Client: The target is a phosphoesterase, with this sequence: MSVIKWAFIGDLQIPYHDKRAVALFFKVMKSWKPNAIDITGDIDDQLEYSSFSDGTTDEFFSRLKKSKQEEGESDDEFRRRLSPLPFVRENALGAREFYTDLRADHKSADIHASLGNHDIRIFKYMDKKAPDYVEELTPNMLWGLDDLGITWRHYDLPPLERFGGIYVHHGATTTTTGLAVKADIENYNISLARGHDHRGGVVYKSYPMTNTTLVGLGTGHLCDPSAYGLRYTINPSWELGFGIGHVLDGVASLQFIPISPDYTCVVDGKVFKG

The starting minibinder is: SLTLEKLEAIAIVIFSVVQDDDDYEWFLKNAQENKDDAEKLAEVIKEIIRRIQARGFNSPFKEKVKKQ

Modelled complex:
């Protein structure tokens, strides 16, 4: 058996992603060469589809009624709020580019995407507005996942076991302190890697009566908390970074790799700078 | 039958899936011109879906490598 070198990435939330942090991740992975990659979800933020769901369909073919540019809102952010339709396409193309670049750099890797709650906003929008057509909208049409050989799992499905007894999912819960995955591994009685709460780290739960140890990995985030669409979260206690792991003979070891404010990280004894 | 509201929702989603710039420009123009006519908007939607399907969802590996 050969070792599985396993990478974890999530919570980019395009277009609000941290471009330097994402570029750093790709740089690290070109050097580290994982043979398995799990995308823990929320690649495409799709904020615009939340707005469409609130009954603003009159804005489909026209600009929003005149609005003042808000304090701290850039000209580009203001333009996006006034005319969202070009940007839903641009954002989806950005997500497709992310998946494409990942597969292009890792042609033979086992890549799996656990869709997050943001990723599925477009499907929920279609189910609400035109349910007869929801089955015609697929992740392959949107992001090319099937064409790229990237397997995927809908957010609403339970966690999927991947390697070494470790399950993956985007996650649904948050906590005020610590990692939400800690409660998940206890409540579900599984080892789990997840995103969603933007927290990075590894936790363990041991059960002496059954001689078992569960592991939880929080995969952090690669978004920019200062971006307009994320600004409502005041002073987030989030960890910028990504996960890695090794699996050999069914034994798994997981790590969270933080990215420092100067866009530096250390993987396998090597220093990388974004 | 499809109402104008359903057709608008389908059209909005199509902006997220249309990859070709010429198809996007054609769709934007024709959807806007026909936004109040359900029969014509439905025909515009059928045509853009036909174009998307005809192009397929080819792997963009070579194209992305050239861009990078």
């Amino acid at each position: 058996m050969s070792v599985i070198k396993w990478a974890f990435i999530g919570d980019l939330q395009i277009p609000y992603h941290d471009k330097r942090a994402v570029a750093l991740f790709f740089k690290v992975m070109k050097s580290w060469k994982p043979n398995a990659i799990d995308i823990t979800g929320d690649i495409d933020d799709q904020l615009e589809y939340s707005s469409f769901s609130d009954g603003t369909t009159d804005e489909f073919f026209s600009r929003l009624k005149k609005s003042k540019q808000e304090e701290g809102e850039s000209d580009d952010e203001f333009r996006r709020r006034l005319s969202p339709l070009p940007f839903v396409r641009e954002n989806a193309l950005g997500a497709r580019e992310f998946y494409t670049d990942l597969r292009a750099d890792h042609k033979s890797a086992d890549i799996h995407a656990s869709l997050g709650n943001h990723d599925i906003r477009i499907f929920k929008y279609m189910d609400k507005k035109a349910p007869d057509y929801v089955e015609e909208l697929t992740p392959n049409m949107l992001w090319g996942l099937d064409d790229l050989g990237i397997t995927w799992r809908h957010y609403d499905l339970p966690p999927l076991e991947r390697f070494g007894g470790i399950y993956v999912h985007h996650g649904a819960t948050t906590t005020t302190t610590g990692l939400a995955v800690k409660a998940d591994i206890e409540n579900y009685n599984i080892s789990l890697a997840r995103g969603h709460d933007h927290r990075g780290g590894v936790v363990y739960k041991s059960y002496p009566m059954t001689n078992t140890t569960l592991v939880g990995l929080g995969t952090g985030h690669l978004c920019d908390p200062s971006a307009y669409g994320l600004r409502y979260t005041i002073n987030p206690s989030w960890e910028l970074g990504f996960g890695i792991g090794h699996v050999l003979d069914g034994v798994a070891s997981l790590q969270f790799i933080p990215i420092s404010p100067d866009y530096t990280c250390v993987v396998d004894g090597k220093v990388f700078k974004g | 039958s499809l109402t104008l509201e359903k057709l608008e929702a389908i059209a909005i989603v199509i902006f997220s899936v249309v990859q070709d710039d010429d198809d996007y420009e054609w769709f934007l123009k024709n959807a806007q011109e026909n936004k109040d006519d359900a029969e014509k908007l439905a025909e515009v939607i059928k045509e853009i879906i036909r174009r998307i399907q005809a192009r397929g969802f080819n792997s963009p590996f070579k194209e992305k490598v050239k861009k990078q």

Consultant: All structures and binding effects here are computed predictions, not experimental measurements.

Client: The first step is K6→L/A9→R. Binder K6 touches target A130, and binder A9 lies against target Y125 and K129. What happens?

Consultant: The pair is computed to be strongly unfavorable. No reliable binding arrangement emerges. Arginine may crowd the site and repel target K129, but neither mutation is isolated.

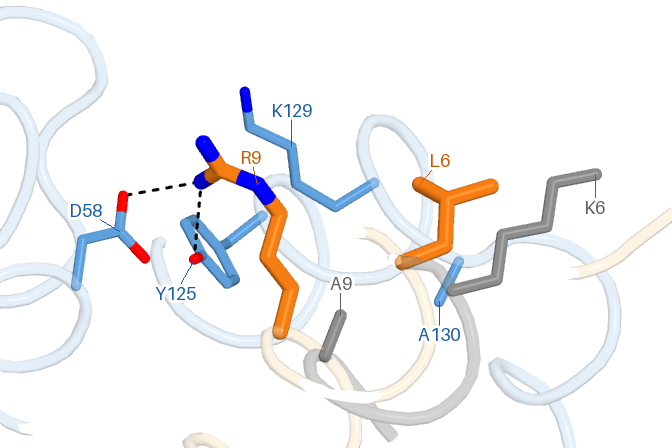
K6→L/A9→R near target D58, Y125, K129 and A130, with old side chains gray, new ones orange and target residues blue. Each close-up shows one of several predicted models, with close polar atoms joined by dashes; the description keeps to bonds found in a majority of the models.

Client: What about Y24→E/F61→P? Binder Y24, in helix 2, rests on target R89, and binder F61, in a loop, on target T100.

Consultant: This variant is predicted to bind more weakly. Its placement is uncertain, and losing either aromatic ring could cost packing.

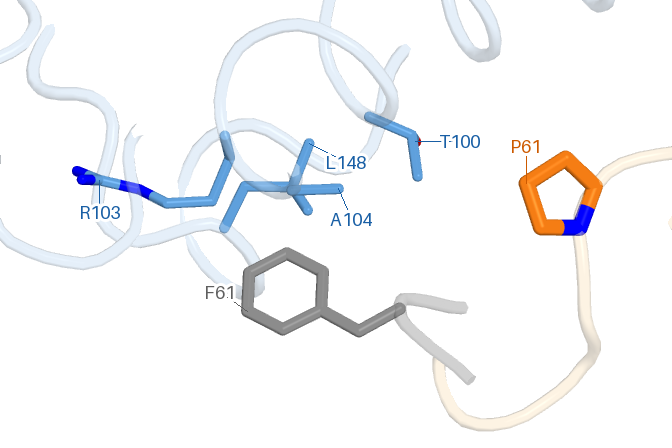
F61→P, overlaid on the earlier pose, near target T100, R103, A104 and L148.

Client: And Y24→D alone, replacing that ring against target R89?

Consultant: It is predicted to weaken binding. No dependable pose emerges. A negative charge apparently cannot replace a broad ring lying against arginine.

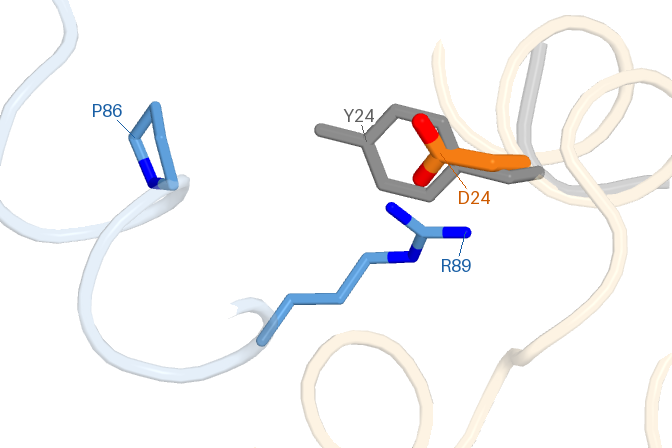
Y24→D beside target P86 and R89.

Client: Binder V13, in helix 1, nestles among target I122, Y125, M126 and L137. How does V13→W fare?

Consultant: It is computed to be unfavorable. Tryptophan keeps those neighbors except Y125, while binder I10 loses target M126. The larger side chain probably disturbs a close fit.

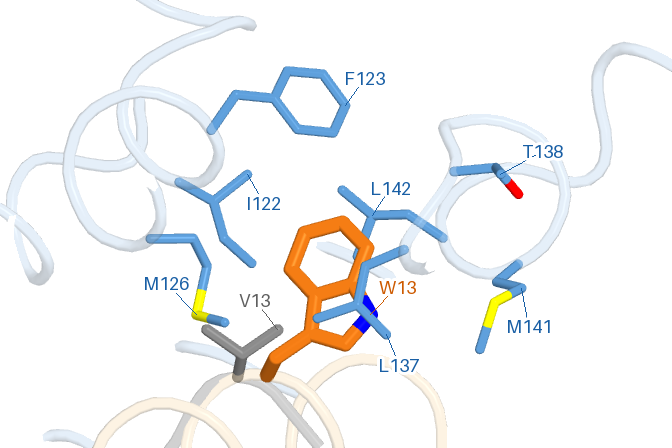
V13→W among target I122, M126, L137 and M141.

Client: What about A9→I, where alanine meets target Y125 and K129?

Consultant: The design is predicted to bind more weakly. Isoleucine retains both partners, but binder E5 loses its salt bridge to target K129, and binder I10 loses target M126. Extra bulk may nudge the helix away.

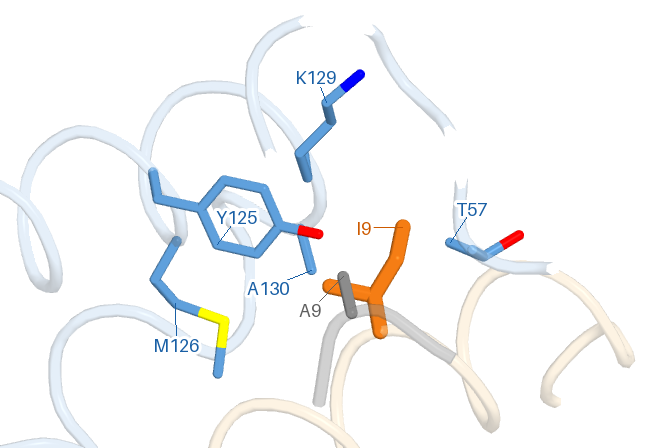
A9→I near target Y125, M126 and K129.

Client: Binder S16, in helix 1, hydrogen-bonds to target Y49. What does S16→F do?

Consultant: It is predicted to weaken binding greatly. The binder has no convincing placement. Phenylalanine lacks serine's hydroxyl and probably overfills its space.

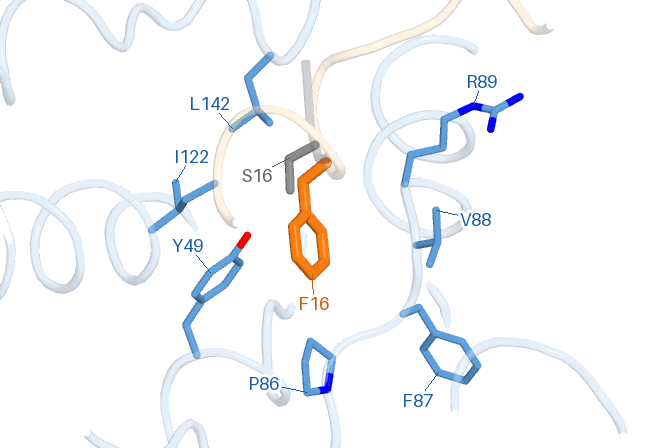
S16→F near target Y49, V88, R89 and I122.

Client: Back at the tyrosine against target R89, what about Y24→I?

Consultant: That mutation is computed to be unfavorable. Isoleucine makes no lasting target contact, although binder F15 now reaches target R89. Together with the aspartate result, this suggests the tyrosine's reach and flat face matter.

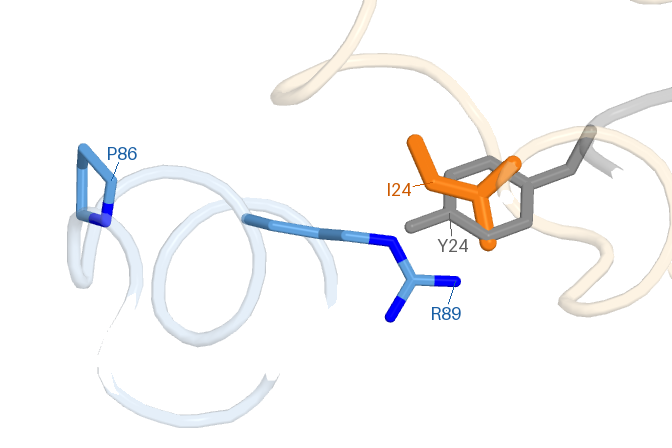
Y24→I beside target P86 and R89.

Client: Next is L2→G/I12→A. Binder L2 touches target Y133. Binder I12 contacts target Y49, F52, F60, L85 and Y125, with a backbone hydrogen bond to that Y49.

Consultant: The variant is predicted to bind more weakly. Glycine has no stable partner, alanine only grazes target Y49, T57 and F61, and the binder shifts. Lost hydrophobic packing is the likely cost, though the mutations' shares are unknown.

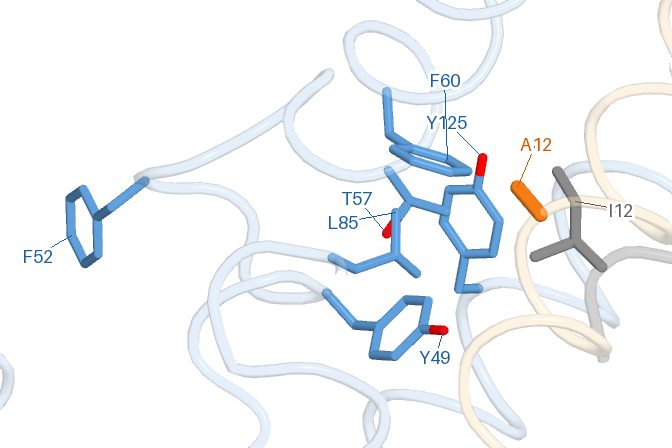
I12→A among target Y49, F52, F60, L85 and Y125.

Client: Binder P60 sits in a loop without a consistent target contact. Does P60→H matter?

Consultant: Predicted binding is essentially unchanged. Histidine also finds no regular partner, which may explain the tolerance. Binder N58 gains a hydrogen bond to target D147, without evident benefit.

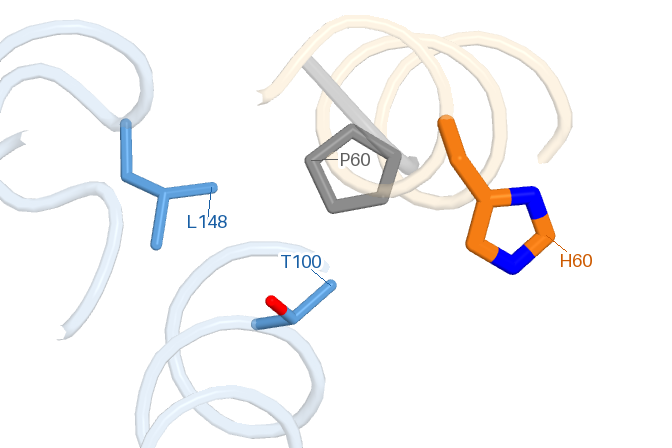
P60→H near target T100 and L148.

Client: What about V13→Y, at the valine touching target I122, Y125, M126 and L137?

Consultant: It is predicted to weaken binding. Tyrosine keeps only L137 of that group and adds target M141. As with tryptophan, a large aromatic seems to fit this hydrophobic patch less well than compact valine.

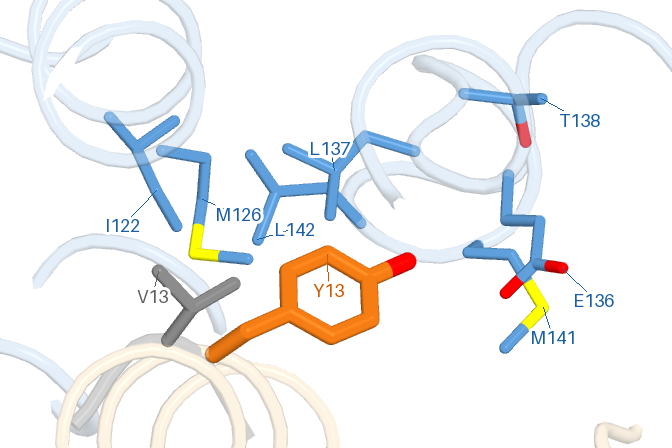
V13→Y among target I122, M126, L137 and M141.

Client: How about E8→K/Q32→Y? Binder E8, in helix 1, leans on target F60, and binder Q32, in helix 2, on target F61.

Consultant: This design is predicted to bind more tightly and becomes the current lead. Lysine forms a salt bridge with target D58 and touches target F61, while tyrosine meets target L64, as does binder L28. Complementary charge and added packing could both help, but this step cannot separate them.

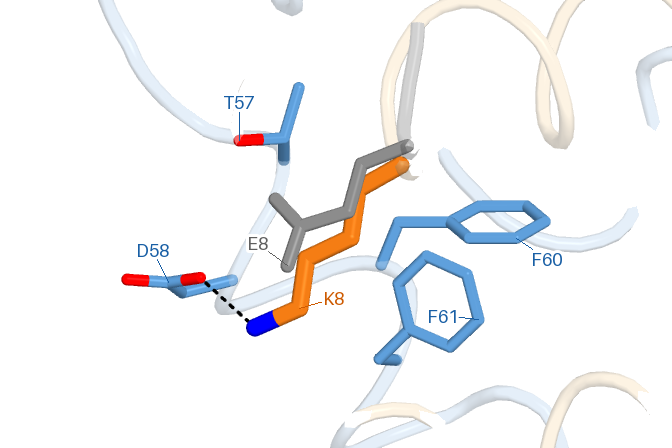
E8→K near target T57, D58, F60 and F61.

Client: On that lead, what does V18→T/V65→F do? Binder V18, in a loop, makes a backbone hydrogen bond to target R89. Binder V65, in helix 4, makes one to target K107 and touches target T100.

Consultant: The combination is computed to be very unfavorable. With no trustworthy pose, contacts cannot show which mutation is responsible.

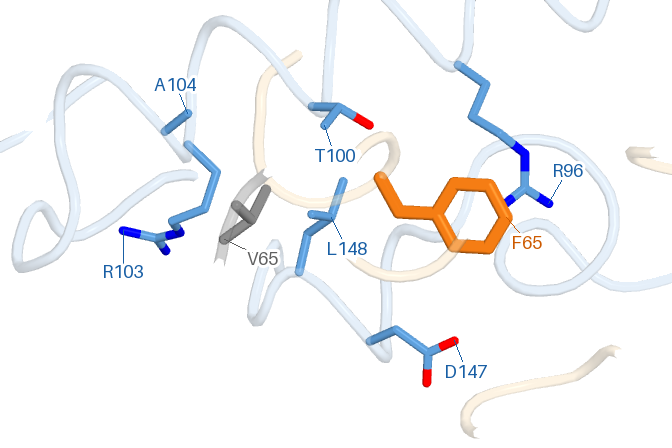
V65→F, overlaid on the earlier pose, near target R96, T100, R103 and A104.

Client: And V18→T/R55→K? That changes the same valine bonded to target R89, plus binder R55 in helix 3, which has no persistent target contact.

Consultant: It is predicted to bind far more weakly than the current lead. Threonine keeps the backbone bond and lysine stays unengaged, but binder I12 loses its hydrogen bond to target Y49. Suspicion falls on V18→T, shared with the previous step. Its hydroxyl might unsettle the loop, though the local contacts offer no explanation.

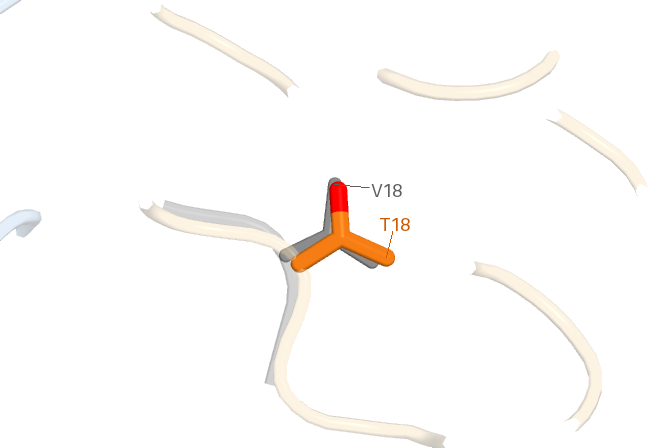
V18→T, with no target residue close enough to draw.

Client: What about V65→F alone, replacing the valine that meets target T100 and K107?

Consultant: It is predicted to strengthen binding greatly, and joins K8 and Y32 in the current lead. Phenylalanine lies against target Y133, on a different patch. Binder F61 leaves target L93 and R96 for target M126, and binder P60 reaches target M141. The binder's tail apparently relocates to a surface better suited to aromatic packing. This also implicates V18→T in the earlier V18→T/V65→F result.

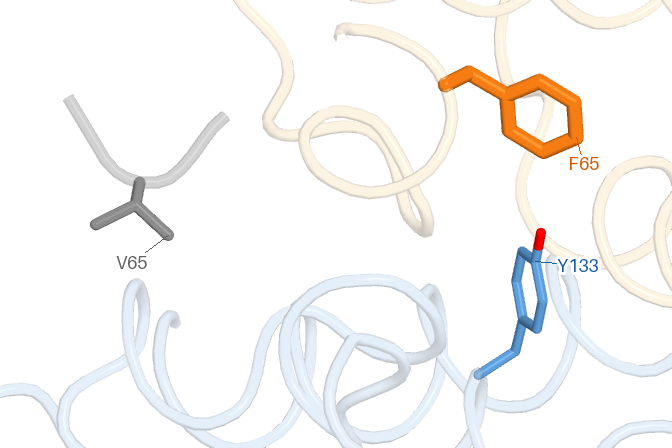
V65→F beside target Y133, with the old binder overlaid on the new pose.

Client: Binder K35, in a loop, rests against target F61. How does K35→R compare?

Consultant: It is computed to be strongly unfavorable. Arginine keeps that contact, but binder P60 loses target M141, and binder F61 trades target M126 and Y133 for R96. The tail's new packing seems to come undone, though the contacts do not explain this distant effect.

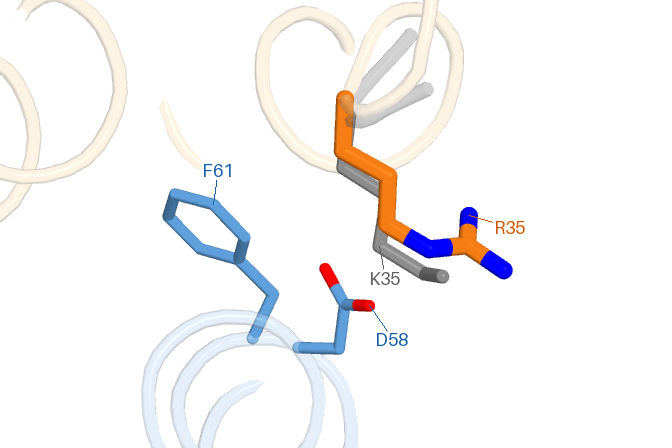
K35→R near target D58 and F61.

Client: Which design is best overall?

Consultant: The one carrying E8→K/Q32→Y/V65→F, predicted to bind far more tightly than the start, with a confidently modelled interface: SLTLEKLKAIAIVIFSVVQDDDDYEWFLKNAYENKDDAEKLAEVIKEIIRRIQARGFNSPFKEKFKKQ

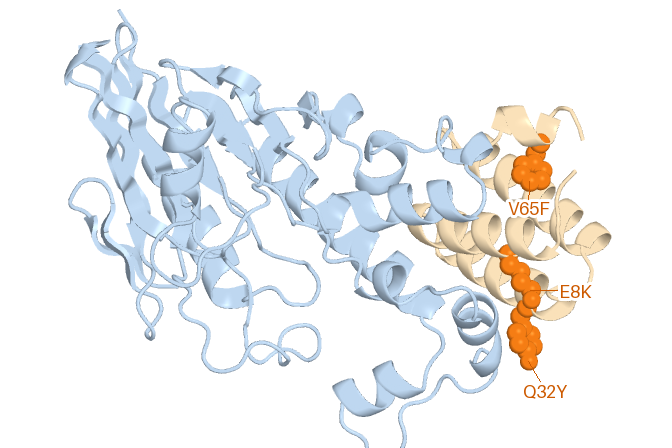
The final complex, with the target pale blue, the binder pale orange and side chains differing from the start as orange spheres.

Client: So what does this target want from a binder?

Consultant: The predictions favor a closely fitting first helix. On the binder, that means small A9 against target Y125 and K129, substantial hydrophobic I12 against target Y49, F60 and F61, compact V13 against target I122, M126 and L137, and small, polar S16 bonding to target Y49. Around target R89, they favor keeping binder V18 with its backbone bond, D21 with its salt bridge and Y24 with its ring.

They also favor positive binder K8 near target D58, paired with aromatic binder Y32, which finally rests on target F61 and K65. The clearest single gain is binder F65 against target Y133, with the neighboring backbone hydrogen-bonding to target E136.

They disfavor bulk at binder positions 9, 13 and 16, trimming L2 and I12 together, and acidic or branched replacements for Y24. Even conservative-looking mutations deserve caution: K35→R and both combinations containing V18→T are predicted to weaken binding sharply.